# Nanobody edits at the helix, strand and loop of ATP synthase subunit F

A tyrosine projects from a helix at this site, with alanines and a valine as neighbors and a strand and a partly acidic loop nearby. It belongs to the target, subunit F of the V-type ATP synthase from Hydrogenedentes bacterium, and the binder is a nanobody (VHH). Every structure and binding effect here is computed, and none has been measured.

Target sequence, possibly one domain of the protein: MPNVIALTRGQTSLQLSLAGVFVEETQTVDEAEKRLGELLETREARVIIVQEEYRTEFSEWFVERVRRHKGLPLIVYCPAFEEEDSNVDAYLTAVLKPAIGYEIRLE

Starting nanobody: QVQLAESGGGLVQPGGSLRLSCSASGGTGSLVYMGWYRQAPGKQRELVASITDLGIIITNYADSVKGRFTISRDNVEKRVYLEMNNLKPEDTAVYYCNAFFGPRQYWGQGTQVTVSS

The predicted pose of the binder on its target:
């Protein structure tokens, strides 16, 4: 099981794959909800990157479940990267890399 | 329309202290990350400290400021603070506030910190 798993779609999946992140591309919010739920129960991954649009589409009870989750895996929401105004490299470096580095330090 | 407003810069003697503040207004999306960068003349801009709220608070510091600087965050007021103690001439730089609202990065105008006798 990879330490870092992304549940994303479209261009976000492409950008994360190019940066070396393991992506389990999800086609629907229902797929993402089911898979995230499984990963939260098994706790085998250390960081889960989730498409931010899924957060607004998840059922209310599932949003609350995610919010109450304590410990590992660490959940990080990744925004959709629009072409012109997105600063993908800066976002990965400033937001995602420190979160991944935090997970590594915890062992 | 996002605005980052910095304050707290100034002239201080070596060994002194300053507290920088940055407030964020007007943004949409999650304000997960705020940080401080600095740029001295002729140098590249470098990260000084950052604070990320992912349900837990994750802080990161440049090695050169560890033990002397402390970053903190006020989520209610959307403010970030940098407490700078035991300041050295090497800390002289323009300090910039940085934030991400969603995928978009924003910068403040900078505040000058000068450490000199």
């Amino acid at each position: 099981m990879p330490n870092v798993i992304a549940l994303t779609r479209g261009q976000t999946s492409l950008q994360l794959s190019l940066a070396g992140v393991f992506v389990e591309e999800t086609q629907t919010v229902d797929e993402a909800e089911k898979r995230l739920g499984e990963l939260l129960e098994t706790r085998e991954a250390r960081v889960i990157i989730v498409q931010e649009e899924y957060r607004t589409e998840f059922s209310e009870w599932f949003v609350e479940r995610v919010r109450r989750h304590k410990g590992l895996p660490l959940i990080v929401y990744c925004p959709a990267f629009e072409e012109e105004d997105s600063n993908v490299d800066a976002y990965l470096t400033a937001v995602l890399k420190p979160a991944i580095g935090y997970e590594i330090r915890l062992e | 329309q996002v605005q980052l407003a910095e304050s707290g810069g100034g002239l201080v003697q070596p060994g002194g202290s300053l507290r920088l503040s940055c407030s964020a207004s007007g943004g949409t999306g999650s304000l997960v990350y705020m940080g401080w960068y600095r740029q001295a003349p002729g140098k590249q801009r470098e990260l000084v400290a950052s604070i990320t709220d992912l349900g837990i608070i994750i802080t990161n510091y440049a090695d050169s400021v560890k033990g002397r600087f402390t970053i903190s965050r006020d989520n209610v007021e959307k403010r970030v603070y940098l407490e700078m103690n035991n300041l050295k001439p090497e800390d002289t730089a323009v300090y910039y506030c940085n934030a991400f609202f969603g995928p978009r990065q924003y910068w403040g105008q900078g505040t000058q910190v000068t450490v000199s006798s």

Numbering runs sequentially along each chain and follows no antibody scheme. Each mutant carries one nanobody edit and is compared with the template, meaning the best design so far.

## CDR3 and CDR1 beside the target helix

The first edit is p.Gln105Asn in CDR3, where the glutamine hydrogen-bonds to target Asn87. Predicted affinity decreases sharply, and the mutant has no reliable binding pose. Asparagine keeps the amide but is one methylene shorter, so it may fail to reach its partner.

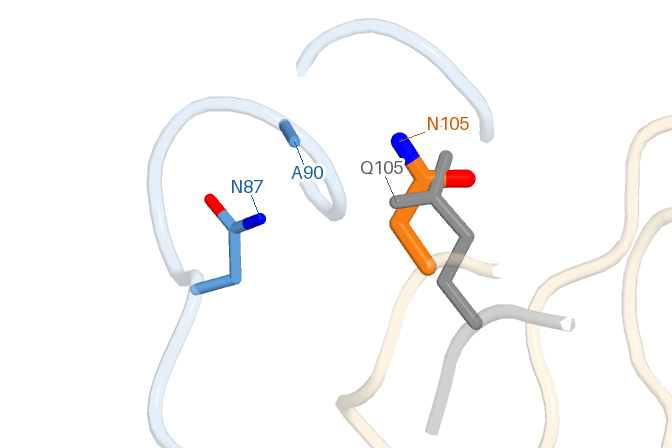
The p.Gln105Asn edit near target Asn87 and Ala90, with the old side chain in gray, the new one in orange and target residues in blue. Throughout, dashed lines are the polar contacts of just the one model drawn; the text goes by what most predictions agree on, which may be fewer bonds.

With p.Gly102Ala, a methyl group goes onto a CDR3 glycine that only grazes target Pro79 and Tyr91. This mutant comes out far behind in the prediction and cannot be placed with confidence. Such a large penalty for so small an addition suggests either tight space or a backbone shape that favors glycine.

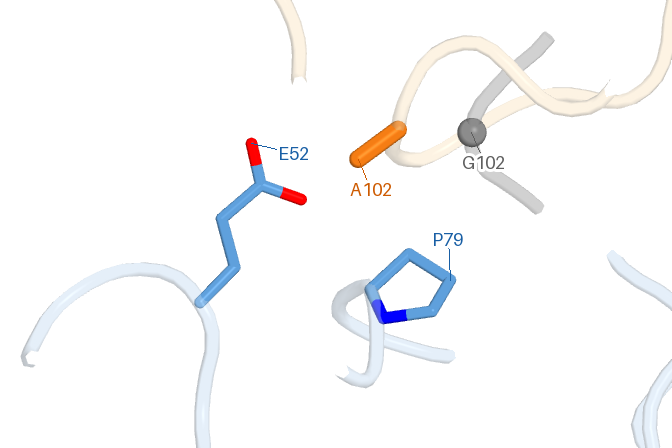
Target Glu52 and Pro79 around the p.Gly102Ala edit.

In CDR1, p.Tyr33Ile replaces a ring that rests against Ala94 and Val95 on the target helix. The edit is predicted to be very harmful. No dependable pose emerges, but a shorter, branched side chain probably cannot cover these small residues as a flat ring does.

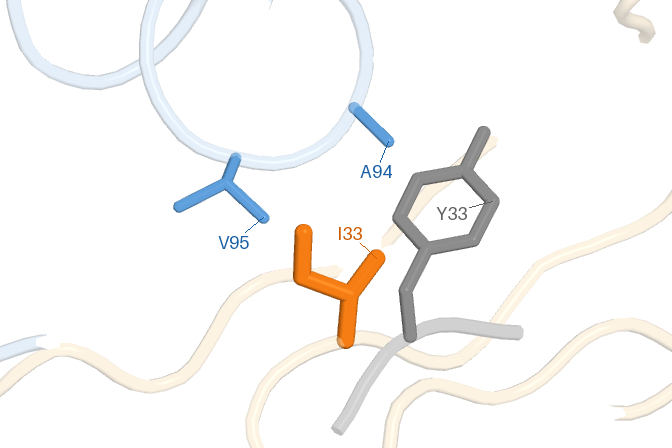
The p.Tyr33Ile edit beside target Ala94 and Val95.

## The CDR2 edge and the CDR3 tip

The CDR2 edit p.Ile56Gly removes a side chain that leans on target Tyr102, which is distinct from the nanobody's Gly102. Predicted affinity is essentially unchanged. The glycine makes no lasting contact with the target, so the isoleucine seems to contribute little in this template. The starting design stays in place.

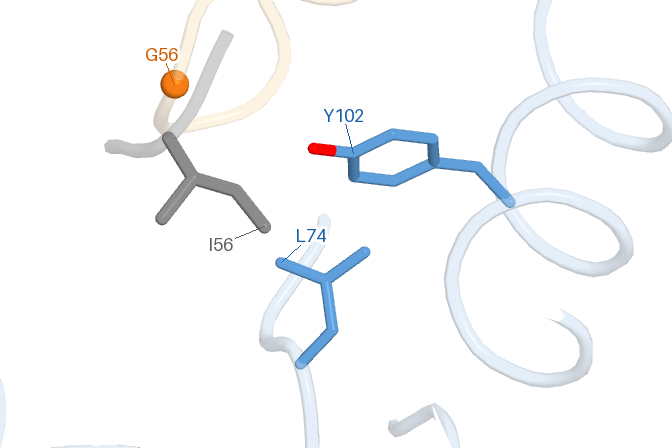
The p.Ile56Gly edit with target Leu74 and Tyr102.

Back in CDR3, p.Gly102Leu puts a hydrophobic branch where the glycine skims target Pro79 and Tyr91. The prediction puts it far behind the template, with no trustworthy pose. Those nonpolar neighbors might seem to suit leucine, but matching chemistry is unlikely to help if the loop cannot accommodate a side chain.

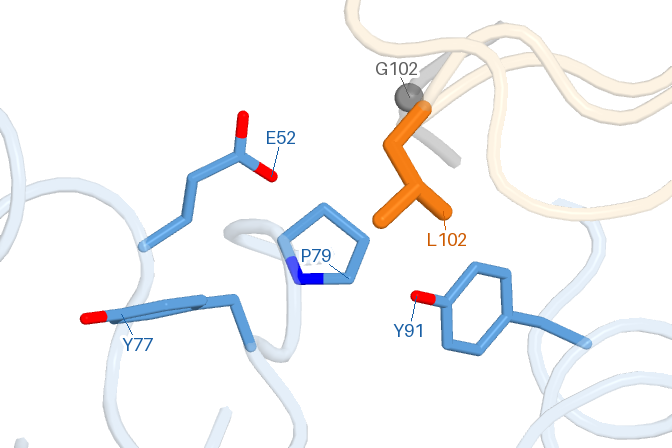
The p.Gly102Leu mutant laid onto the earlier design's pose, with target Glu52, Tyr77, Pro79 and Tyr91.

One position along, p.Pro103Val changes the proline that lies against Pro79 and Phe81 of the target loop. This edit is predicted to be harmless, though it brings no gain and is not carried forward. Valine keeps both contacts and adds target Tyr91, while nanobody Ile56 and Ile58 lose touch with target Tyr102. Proline's ring appears dispensable when another nonpolar group takes its place.

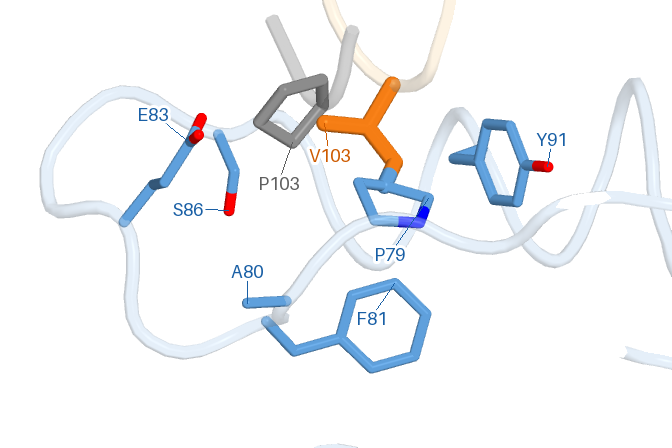
The p.Pro103Val edit among target Pro79, Phe81, Ser86 and Tyr91.

The edit p.Gly102Asp brings a negative charge to the glycine's light contact with target Pro79 and Tyr91. A large decrease in predicted affinity follows, and the pose is uncertain. Burying a carboxylate could be costly, but alanine and leucine also lose heavily, so the absence of glycine is the simpler explanation.

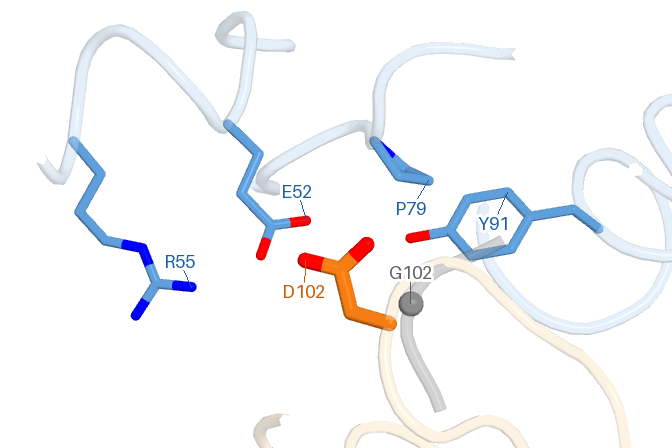
The p.Gly102Asp mutant overlaid on the earlier design's pose, near target Glu52, Arg55, Pro79 and Tyr91.

In p.Gln105Ala, the amide that bonds to target Asn87 is removed altogether. The mutant comes out behind in the prediction and lacks a convincing pose. Both replacements at this position fit the idea that glutamine's reach matters, although the contacts do not explain why alanine costs less than asparagine.

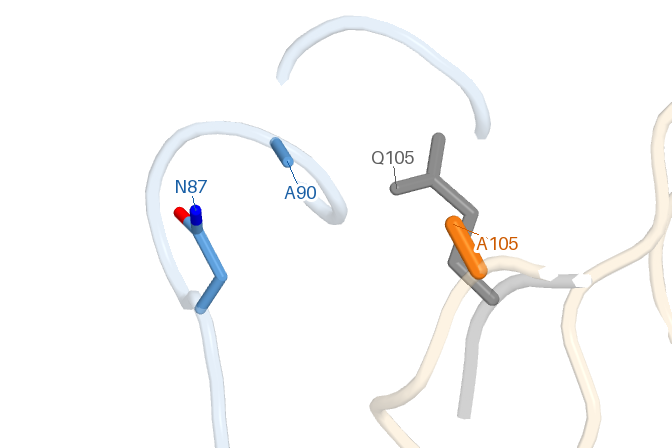
Target Asn87 and Ala90 next to the p.Gln105Ala edit.

With p.Pro103Asn, a polar amide replaces the ring that sits on target Pro79 and Phe81. Predicted affinity decreases, and the model settles on no firm arrangement. Since the similarly sized valine is tolerated, polarity is the likely problem: an amide gives up bonds to water and may find no substitutes among these rings.

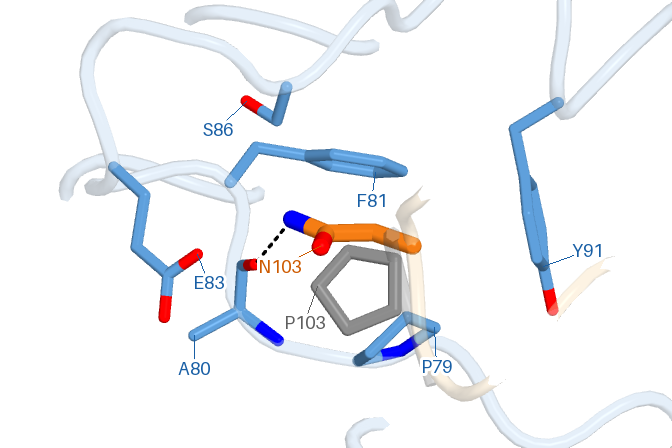
The p.Pro103Asn edit facing target Pro79, Phe81, Ser86 and Tyr91.

## The helix face and its neighbors

In CDR2, p.Thr52Ile changes a threonine that has no consistent contact with the target. The edit is predicted to be helpful, and this mutant becomes the template. Ile52 now rests on target Val95. Isoleucine keeps threonine's branched shape while trading the hydroxyl for a longer hydrocarbon arm, which probably lets it reach and cover the nonpolar helix surface.

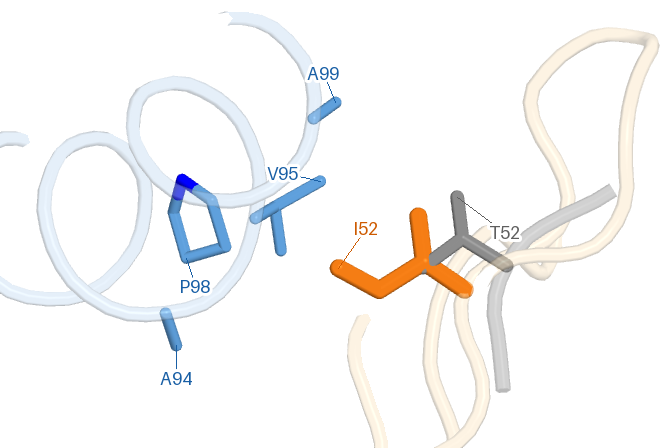
The p.Thr52Ile edit opposite target Ala94, Val95, Pro98 and Ala99.

The CDR3 edit p.Phe100Leu replaces a ring spread across target Ala90, Tyr91, Ala94 and Val95. It comes out behind the new template in the prediction. Leucine retains only Ala90, which nanobody Gln105 now also touches. Elsewhere, nanobody Tyr33 and Ile52 lose target Val95, and Ile58 loses target Ala99. The phenyl ring seems both to cover the helix and to keep the other loops seated on it.

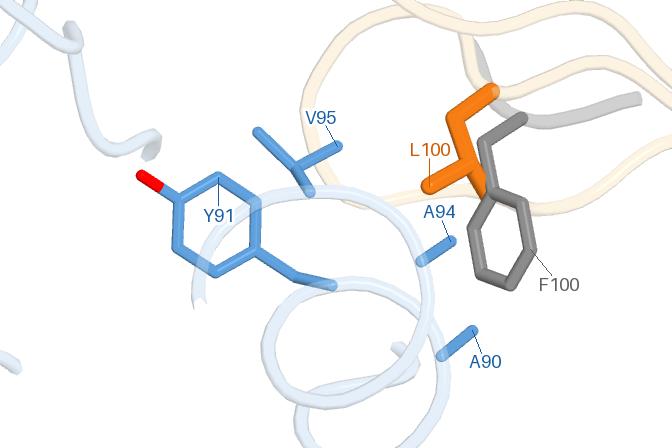
The p.Phe100Leu edit over target Ala90, Tyr91, Ala94 and Val95.

Next, p.Ile52Phe enlarges the CDR2 side chain that meets target Val95. This is predicted to be harmful, so Ile52 stays. The ring only brushes target Ala94, Val95, Pro98 and Ala99. Taken with threonine, this suggests that the position needs a nonpolar group of the right shape, and that a rigid ring fits less snugly than isoleucine.

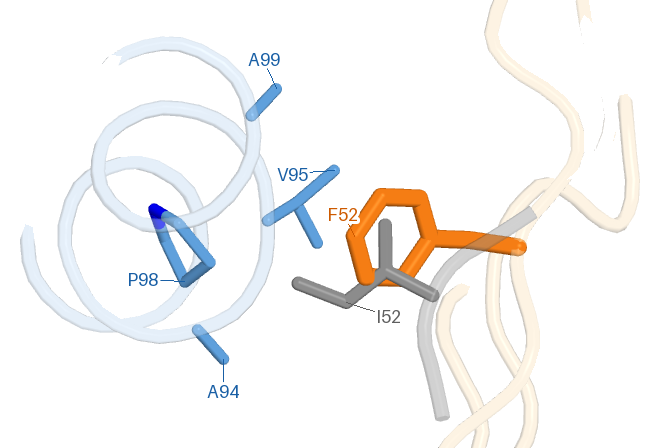
Target Ala94, Val95, Pro98 and Ala99 around the p.Ile52Phe edit.

The edit p.Gly102Met places a flexible, unbranched chain at the glycine lying just against target Pro79 and Tyr91. Predicted affinity decreases steeply, and no credible pose is found. Methionine often adapts to awkward spaces, but its flexibility would not help if even the first side-chain carbon is unwelcome.

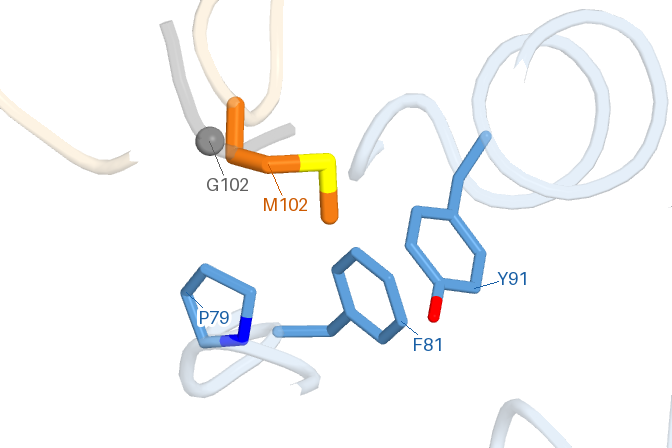
The p.Gly102Met edit near target Pro79, Phe81 and Tyr91.

In CDR2, p.Ile58Val trims a methylene from a residue touching target Ala99 and Tyr102. The mutant comes out far ahead in the prediction and takes over as the template, with Ile52 retained. Val58 keeps Ala99 and lets go of Tyr102, and the new contacts appear elsewhere. Nanobody Ile52 reaches target Ala99, Ile56 meets target Val76, and Leu54 forms a backbone-to-backbone hydrogen bond with target Tyr77. The smaller side chain plausibly lets all of CDR2 settle more closely against the helix and strand.

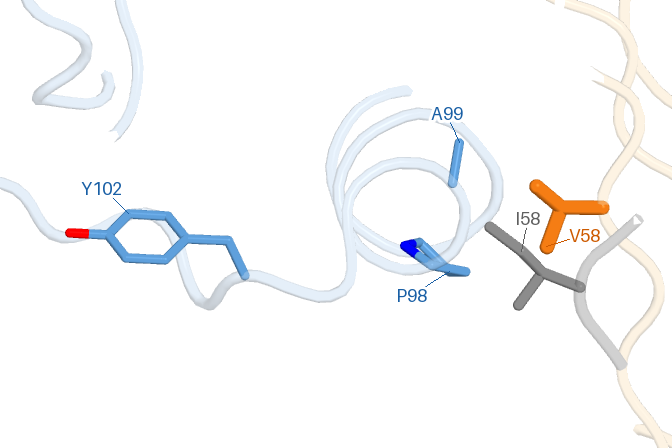
The p.Ile58Val edit with target Pro98, Ala99 and Tyr102.

## The target loop and adjoining strand

With p.Pro103Trp, a large indole replaces the CDR3 proline, which in this template contacts target Phe81 and Tyr91. Predicted affinity increases, and the edit joins Ile52 and Val58 in the template. Trp103 nestles among target Gln15, Leu16, Cys78, Pro79, Phe81, Ser86, Val88 and Tyr91. It hydrogen-bonds to the backbone of target Pro79, and its own backbone bonds to that of target Asn87. Nanobody Val32 also gains target Pro79, and Arg104 forms a salt bridge with target Glu82.

The likely reason is a roomy, largely nonpolar pocket that proline and valine leave partly empty. Tryptophan can fill it while offering a hydrogen-bond donor, whereas asparagine brings polarity without the bulk.

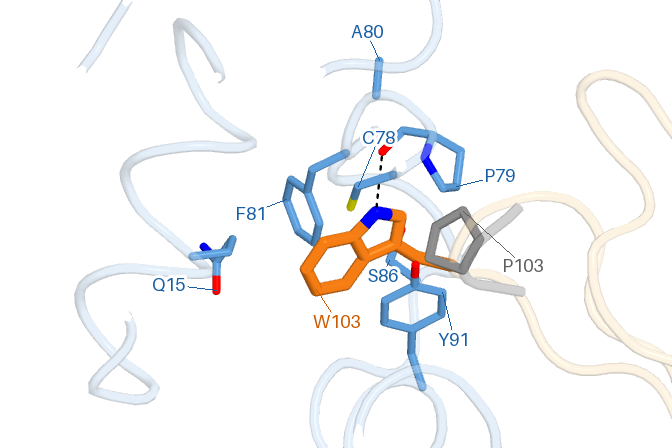
The p.Pro103Trp edit among target Gln15, Cys78, Pro79, Phe81, Ser86 and Tyr91.

The CDR2 edit p.Gly55Glu adds an acid where the glycine makes only glancing contact with target Arg55 and Tyr77. It is predicted to be strongly harmful. Yet the glutamate lies against both residues and forms a salt bridge with the arginine, so the contacts alone do not explain the loss. The CDR2 turn may depend on glycine's backbone freedom, and the ion pair may not repay the cost of shedding water.

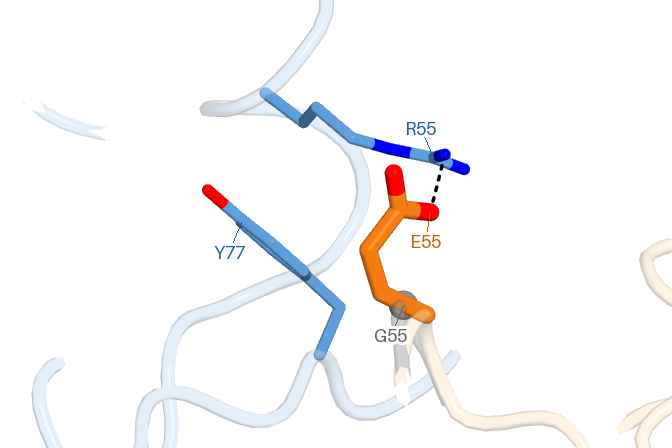
The p.Gly55Glu edit beside target Arg55 and Tyr77.

In CDR3, p.Gly102Phe sets an aromatic ring at the glycine that narrowly meets target Pro79 and Tyr91. This mutant comes out far behind in the prediction. The ring contacts target Ile49, Val76, Cys78, Pro79 and Tyr91, and nanobody Leu54 picks up target Leu74. However, Leu54 loses its backbone bond to target Tyr77, nanobody Ser30 loses a hydrogen bond to target Glu52, and Val32 leaves target Pro79. Making room for the ring appears to unseat the other loops, consistent with the poor showing of every side chain tried here.

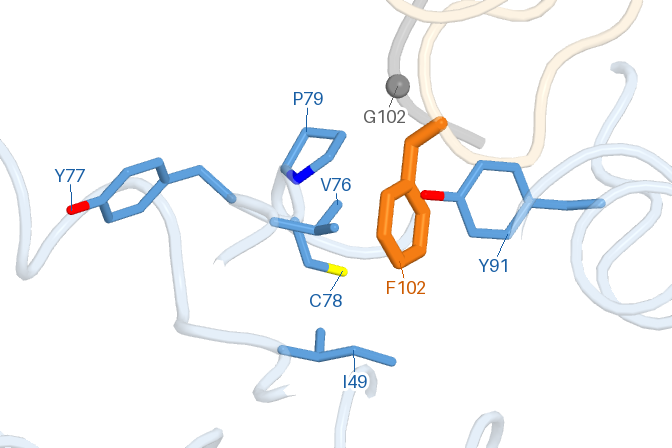
The p.Gly102Phe edit with the old binder laid onto the new pose, showing target Ile49, Val76, Tyr77, Cys78, Pro79 and Tyr91.

## The interface as a whole

The best design combines p.Thr52Ile, p.Ile58Val and p.Pro103Trp. It comes out far ahead of the starting nanobody in the prediction, and its interface is modelled with confidence.

Final nanobody: QVQLAESGGGLVQPGGSLRLSCSASGGTGSLVYMGWYRQAPGKQRELVASIIDLGIIVTNYADSVKGRFTISRDNVEKRVYLEMNNLKPEDTAVYYCNAFFGWRQYWGQGTQVTVSS

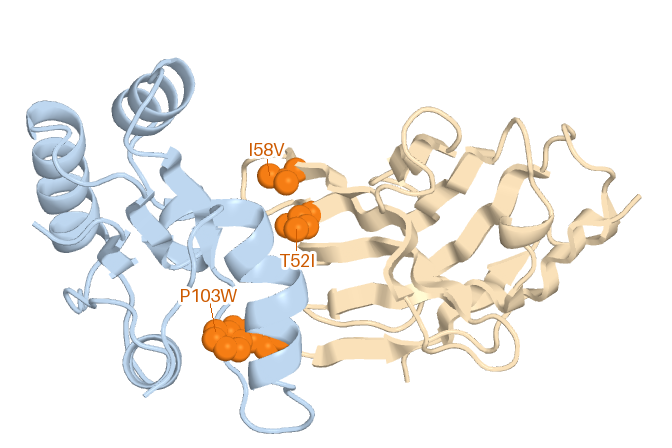
The whole final complex, with the target in pale blue, the binder in pale orange and side chains that differ from the start as orange spheres.

The predictions favor nonpolar coverage of the target helix from Ala90 to Ala99, with each side chain sized to its spot. On the nanobody, that means aromatic rings at Tyr33 and Phe100, a medium aliphatic residue at Ile52 and a smaller one at Val58. The pocket by target Pro79, Phe81 and Tyr91 favors the bulk and hydrogen bonding of Trp103.

Around this core, the modelled nanobody bonds Leu54 to the backbone of target Tyr77, Ser30 to target Glu52 and Arg104 to target Glu82, though none of these positions is tested by an edit. Gln105 is preferred over both shorter replacements, even though its bond to target Asn87 is not among the final contacts. Ile56 tolerates glycine in the starting design, but is not retested once it lies against target Leu74 and Val76.

The predictions argue against aliphatic replacements at nanobody positions 33 and 100, a ring at 52 and a small polar residue at 103. They also favor keeping Gly55 and especially Gly102, where added side chains lower predicted affinity even when they make new contacts.